Q: The target is the gliding motility protein GldC from Cytophagales: MKESNIRIKVELDEKSIPEKIFWKADDSDQVGLSETKAFDLNIWDHERKETLRIGLWGKEMTVEEMKFFYIDAIGGIAQNIFTATGDEKMASEIHKMCQKLSDHVKETTNKGK

The starting nanobody is: EVQLVESGGGLVQPGGSLTLSCAASGSTISSYDLAWYRQAPGKKRELVAGINVNGGTAYMDSVKGRFTISRDNAKNSVYLQMNSLRAEDTAVYYCTAFGWDRRSLSLLLYWGQGTLVTVSS

Computed backbone of the complex, before any changes:
């Protein structure tokens, strides 16, 4: 039996707000821990038949970075859905949504300046 | 841009085995999820097996335990090992590569031309 670990370390400030986030995946080519500003985990709860979500981001993650992070993450989910189920309709709808969200972000940034 | 070429199809007796190969060119497959689809005459194209960039796999129920998908990023190739073949496995088999591209914010999808597998006495 083989196993592989994925580790996340969150350093908190005095008010228990995430300060620094580190991660390592054993199957990656990382040398030691890598720092990141944000992560979002989706974990299936078998007993409740629900998805648990654990999202954290550090103080240096900007609003613009958060918007891109989630658009990119949602697009990656479309890929996962297509790989795991072959459901082209679900993947296509998410793809369209990501493009609309990106257009919205670009438009809001340009006009809000 | 990725070009995909399937090979290894052919005529095989029930209970036999066959290995399909898909060679990629134009780009490396290391950042793509890969899959095999099949289409029998008069039927909708269906997912047979998929493998993500991290090696996670998914199989349709009727092929679990008989078929194995694998990838070899160094050879830029994906494979489908088919064992205990049945008449209902007769179809054209297609290789796919797909991935979310953050630069264009698009799901990129590439298909091969297909390779015919016939399972017959």
């Amino acid at each position: 039996m083989k196993e592989s670990n994925i580790r996340i370390k969150v350093e908190l400030d005095e008010k228990s707000i995430p300060e620094k986030i580190f991660w390592k995946a054993d199957d990656s080519d990382q040398v030691g821990l890598s720092e990141t500003k944000a992560f979002d985990l989706n974990i299936w709860d078998h007993e409740r038949k629900e998805t648990l979500r654990i999202g954290l981001w550090g103080k240096e993650m900007t609003v613009e970075e958060m918007k891109f992070f989630y658009i990119d993450a949602i697009g990656g989910i479309a890929q996962n859905i297509f790989t795991a189920t072959g459901d082209e309709k679900m993947a296509s709808e998410i793809h369209k949504m990501c493009q609309k969200l990106s257009d919205h972000v670009k438009e809001t940034t340009n006009k809000g300046k | 841009e990725v070009q995909l070429v399937e090979s290894g199809g052919g005529l095989v007796q029930p209970g036999g085995s066959l290995t399909l190969s898909c060679a990629a060119s134009g780009s490396t497959i290391s950042s793509y999820d890969l899959a095999w689809y099949r289409q029998a005459p008069g039927k909708k194209r269906e997912l047979v097996a998929g493998i993500n960039v991290n090696g996670g796999t998914a199989y349709m129920d009727s092929v679990k335990g008989r078929f194995t998908i694998s990838r070899d990023n160094a050879k830029n190739s994906v494979y489908l090992q088919m064992n205990s073949l049945r008449a209902e496995d007769t179809a054209v088999y297609y290789c796919t590569a797909f991935g979310w591209d953050r630069r264009s914010l698009s799901l990129l999808l590439y298909w091969g031309q297909g390779t015919l597998v016939t399972v017959s006495s």

A: All structures and outcomes here are computed predictions, not measurements.

Q: Numbering each chain sequentially, what does the binder change W100S do?

A: W100, in CDR3, lies against target G75, G76 and C98 and hydrogen-bonds to D72 and, through its backbone, Q79. Serine scores far below the start, with no reliable placement. The target's helical glycines probably leave a hollow that needs a large side chain.

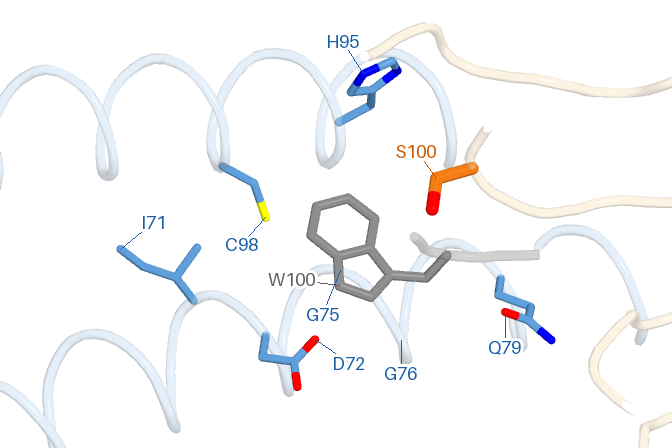
W100S overlaid on the earlier pose near target D72, G75 and G76, with the old side chain gray, the new orange and target residues blue. Only one of the repeated predictions is pictured each time, with dashes for its possible hydrogen bonds; a bond that most other predictions lack is treated as absent in the text.

Q: And G99I, next door?

A: G99 only grazes target Q79. Isoleucine comes out ahead in the prediction and becomes the incumbent. It also grazes Q79, but binder F98 now meets target Q79 and binder L107 meets target F82, while some other contacts lapse. It may help by shaping the loop.

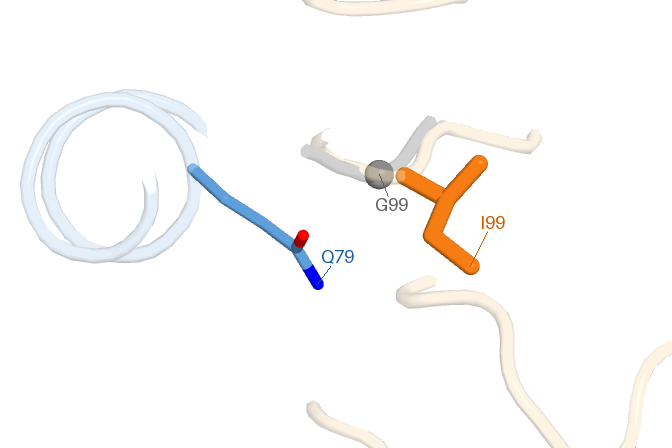
G99I beside target Q79.

Q: What about W100Q/R102H/L109N?

A: W100 covers the target's glycines, R102 forms a salt bridge with target D72, and L109 touches target F82. The variant scores far below the incumbent and has no dependable pose. Losing tryptophan could explain this, but the changes are not separated.

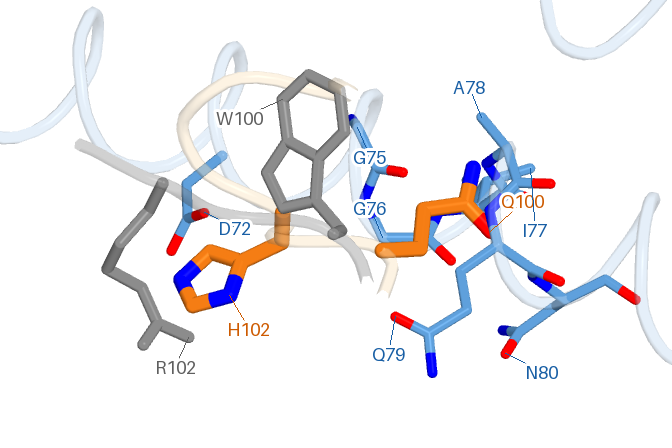
W100Q/R102H overlaid on the earlier pose near target D72, G75 and G76.

Q: How does W100M fare?

A: It replaces the ring that hydrogen-bonds to target D72, and is expected to be a much weaker binder. Methionine touches target G75 and H95 but loses D72, G76 and C98, suggesting that hydrophobicity alone is insufficient.

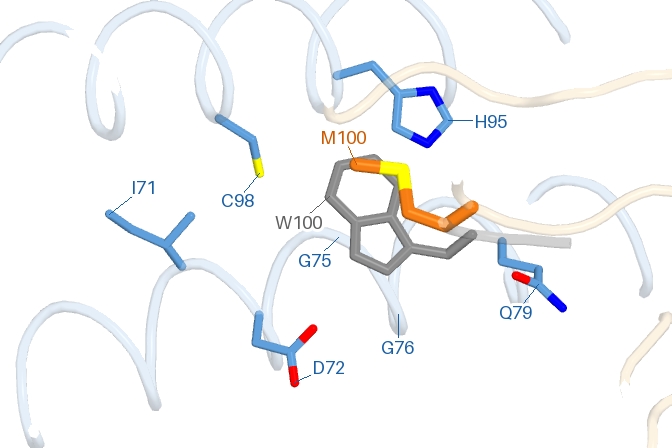
W100M with target D72, G75 and H95.

Q: And W100F?

A: The same tryptophan over the target's glycines gives way to a smaller ring, which scores below the incumbent. Phenylalanine contacts target D72, G75, Q79 and H95. Its flat face probably preserves some of the fit, but it cannot hydrogen-bond to D72.

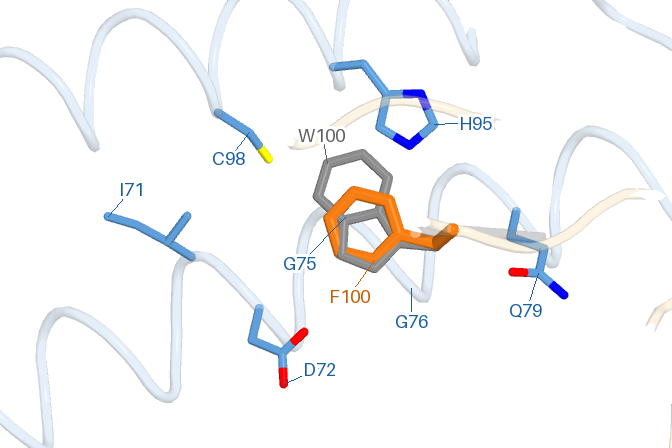
W100F with target D72, G75, Q79 and H95.

Q: What happens with A58I/I99G/S106D?

A: A58 in CDR2 rests on target A84, I99 grazes target Q79, and S106 skims target H95 and Q99. The trial comes out behind in the prediction. I58 keeps its contact and D106 hydrogen-bonds to H95 and Q99, but binder L107 leaves target F82. Restoring glycine may undo the earlier gain.

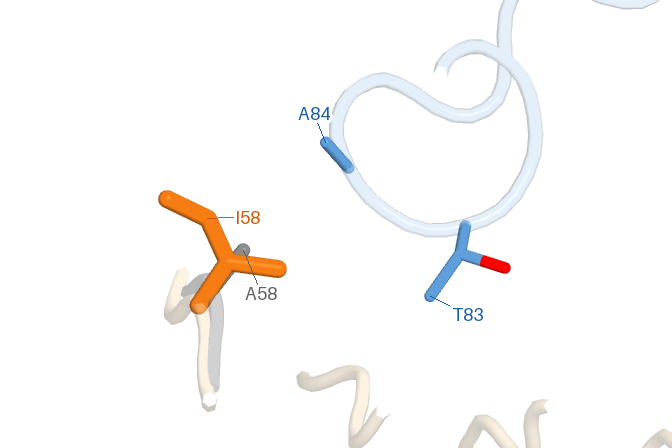
A58I near target T83 and A84.

Q: What of D33Y/G50L/S106T?

A: D33 in CDR1 hydrogen-bonds to target Q79 and T83, G50 in CDR2 just reaches T83, and S106 skims target H95 and Q99. This scores far below the incumbent and cannot be placed reliably. Lost hydrogen bonds and crowding near T83 are plausible causes.

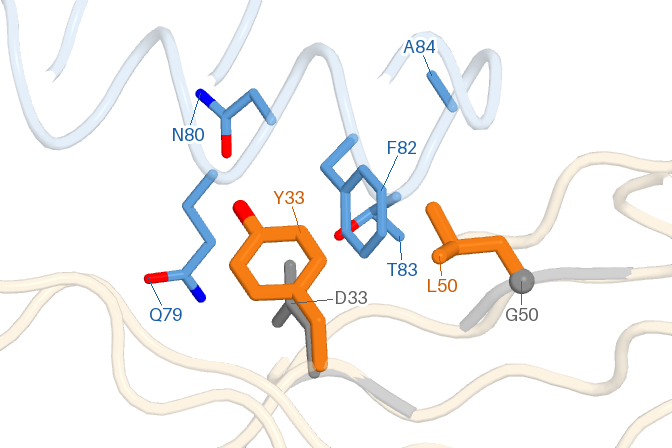
D33Y/G50L overlaid on the earlier pose near target Q79 and T83.

Q: What does F98V do?

A: F98 in CDR3 lies against target Q79, F82 and T83. Valine scores above the incumbent and is carried forward. It keeps Q79 and F82, while binder framework residue Y37 gains contact with target F82 and G86 and a hydrogen bond to F82's backbone. The smaller side chain may let the framework settle closer.

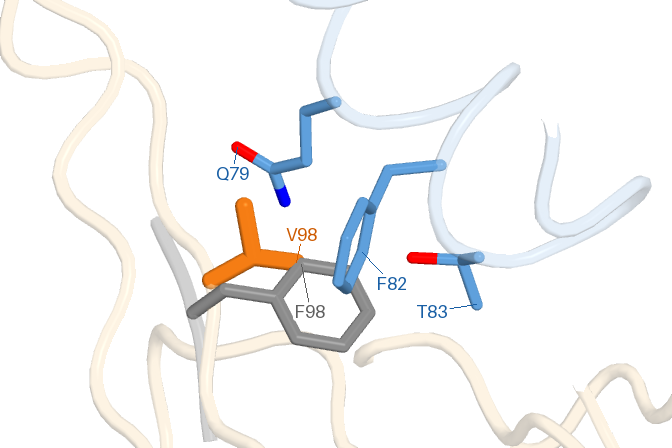
F98V with target Q79, F82 and T83.

Q: And S31E?

A: S31 in CDR1 has no lasting target contact. The variant scores about level, so the incumbent stays. Glutamate finds no partner either, probably because it lies outside the interface.

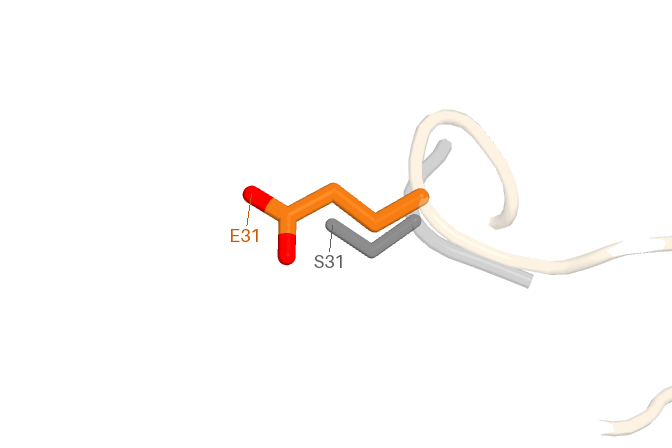
S31E, with no target residue close enough to draw.

Q: How about T96V/V98A/L107P in CDR3?

A: T96 touches target F82, V98 touches Q79 and F82, and L107 nestles among target A78, Q79, A91 and H95. The prediction puts this trial behind. V96 and A98 keep F82, but P107 retains only H95, and both A98 and binder D33 lose Q79. Thinner packing likely contributes.

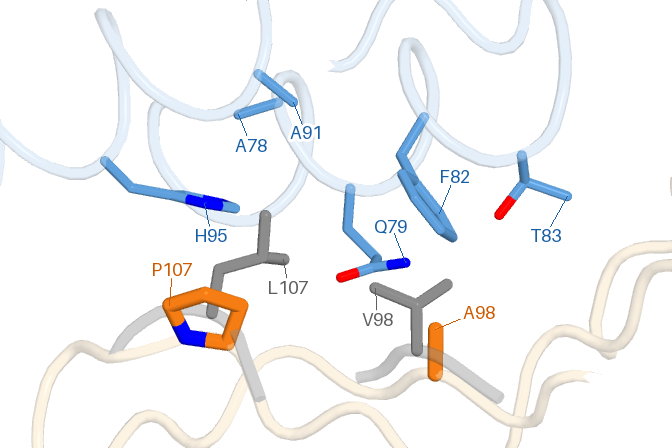
V98A/L107P with target A78, Q79, F82 and H95.

Q: What does I99G do alone?

A: I99 makes only glancing contact with target Q79. The reversion is expected to be a weaker binder. Glycine grazes Q79 too, but binder T96 leaves target F82 and binder Y37 loses its hydrogen bond there. That supports an indirect role, perhaps restraining CDR3.

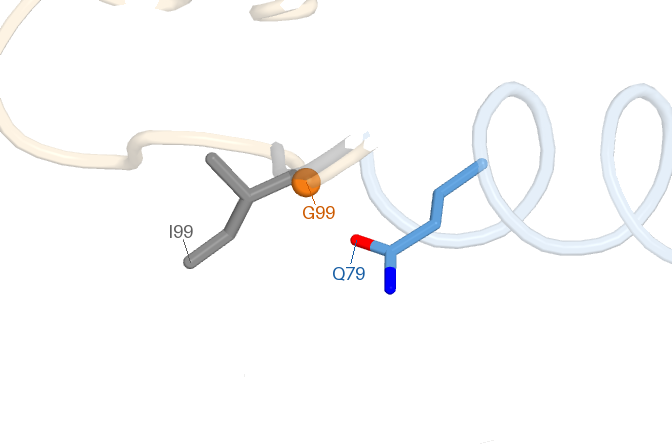
I99G beside target Q79.

Q: And I99V?

A: Trimming that isoleucine at the edge of target Q79 leaves the prediction about unchanged, and I99 stays. Valine makes the same faint contact, so either branched side chain seems adequate.

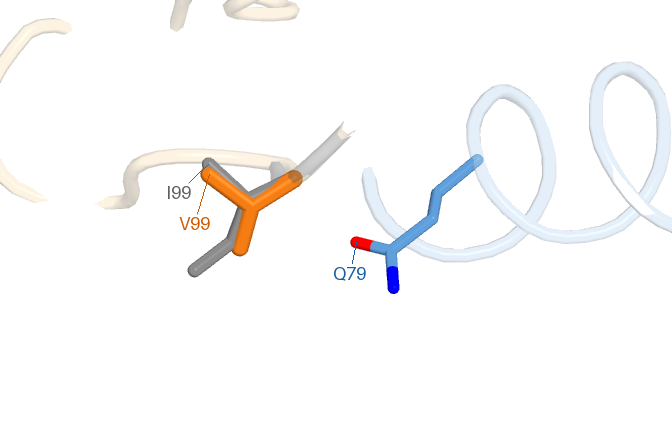
I99V beside target Q79.

Q: What comes of N52S/S106K/L107I?

A: N52 in CDR2 brushes target T83, S106 touches target H95 and hydrogen-bonds to Q99, and L107 spans target A78 to H95. The combination scores below the incumbent. S52 still brushes T83, but K106 loses Q99, I107 stops packing against target A91 and H95, and binder Y37 leaves target F82. Either CDR3 change could be responsible.

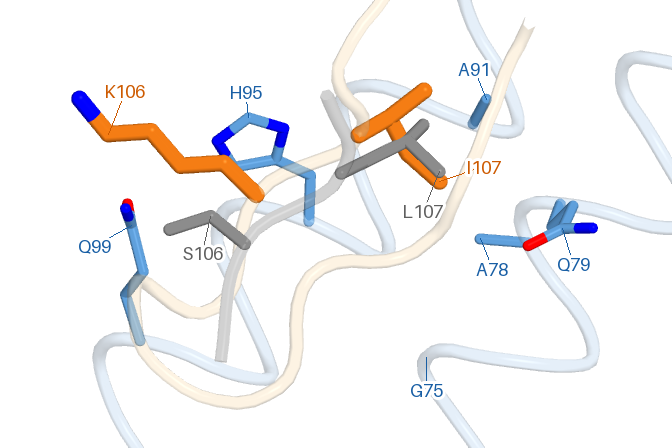
S106K/L107I with target A91, H95 and Q99.

Q: And L105R/S106E/L109I?

A: L105 touches target I71, with its backbone bonded to Q99; S106 meets target H95 and Q99; L109 rests on target F82. This is expected to be a stronger binder and becomes the incumbent. R105 lies against target F68 and takes over the salt bridge to target D72 from binder R102. E106 hydrogen-bonds to H95 and Q99, and I109 keeps F82. Better polar pairing may explain the gain, though no change is isolated.

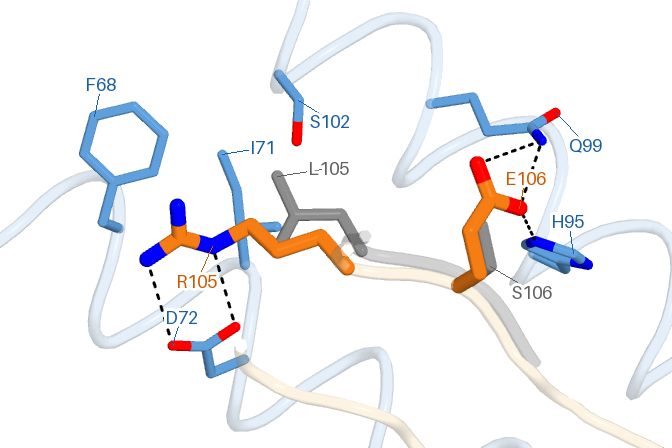
L105R/S106E with target F68, D72, H95 and Q99.

Q: How does L107Y fare?

A: L107 sits among target A78, Q79, A91 and H95. Tyrosine comes out far behind in the prediction. It trades Q79 for target F82, and binder E106 loses its hydrogen bonds to target H95 and Q99. The larger ring probably displaces the loop.

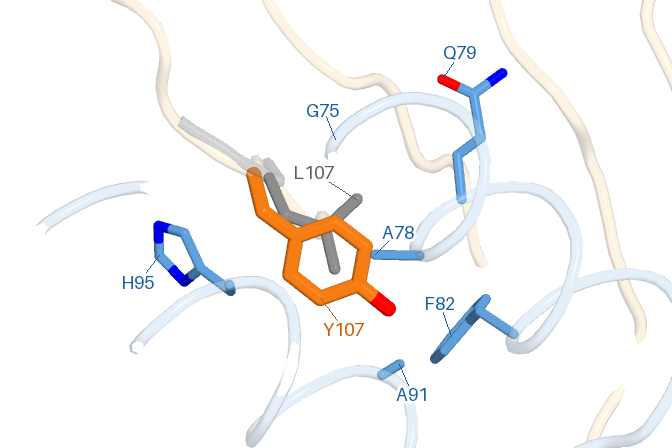
L107Y with target A78, F82, A91 and H95.

Q: What about T96L?

A: T96 rests against target F82. Leucine scores below the incumbent. It keeps that contact, while binder Y37 loses target G86. Extra bulk may hold the framework away, but the contacts explain little.

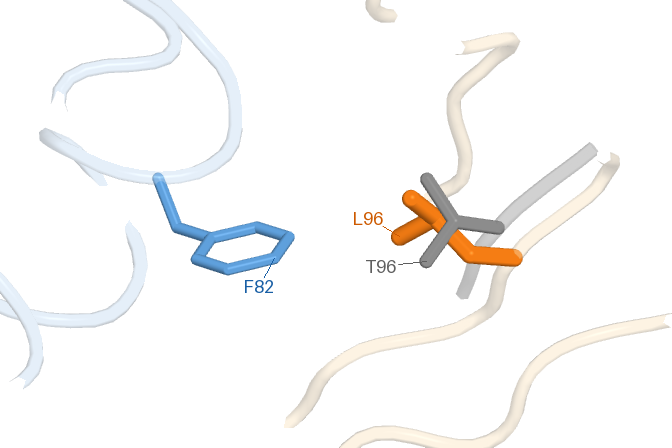
T96L beside target F82.

Q: And G50E/R102K/I109L?

A: G50 grazes target T83, R102 now only skims target D72, and I109 touches target F82. The variant is expected to be a far weaker binder. K102 and L109 keep similar contacts, but E50 presses on target T83 and A84, and binder Y37 and L47 lose contacts nearby. Crowding at position 50 is a likely, unproven cause.

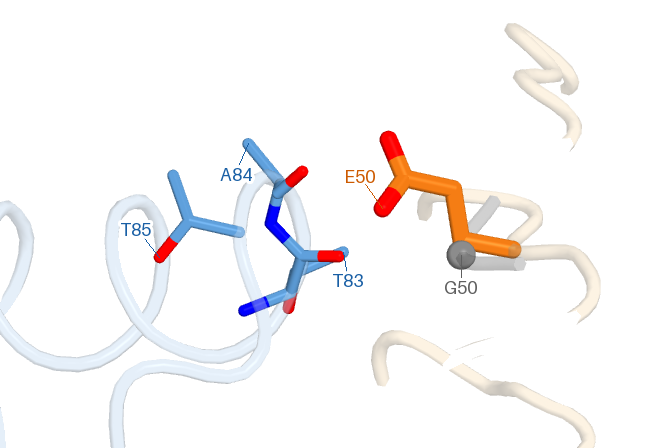
G50E with target T83, A84 and T85.

Q: Which design is best overall?

A: The one carrying F98V/G99I/L105R/S106E/L109I, which scores far above the start and has a confidently predicted interface: EVQLVESGGGLVQPGGSLTLSCAASGSTISSYDLAWYRQAPGKKRELVAGINVNGGTAYMDSVKGRFTISRDNAKNSVYLQMNSLRAEDTAVYYCTAVIWDRRSRELLIYWGQGTLVTVSS

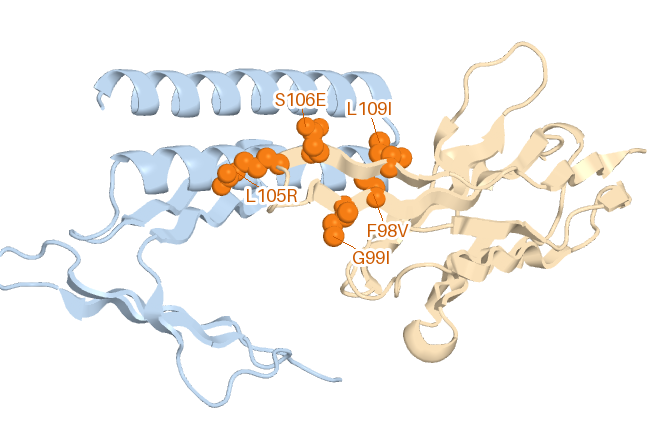
The final complex, with the target pale blue, the binder pale orange and side chains differing from the start as orange spheres.

Q: What does this target want from a binder?

A: The predictions favor tryptophan at binder position 100, covering target G75 and G76 and hydrogen-bonding to D72, and leucine at 107, fitting among target A78, Q79, A91 and H95. Around target F82 they favor the binder's modest T96, V98 and I109, with framework Y37 close by and isoleucine or valine at 99 apparently supporting the loop. The best design's polar pairs are binder D33 with target Q79 and T83, R45 with target E88, R105 with target D72, and E106 with target H95 and Q99, though none is tested alone.

They disfavor replacing W100, glycine at 99, tyrosine at 107 and extra bulk at 96 or 98. Larger residues at 50 also look risky, although that evidence comes only from combined changes.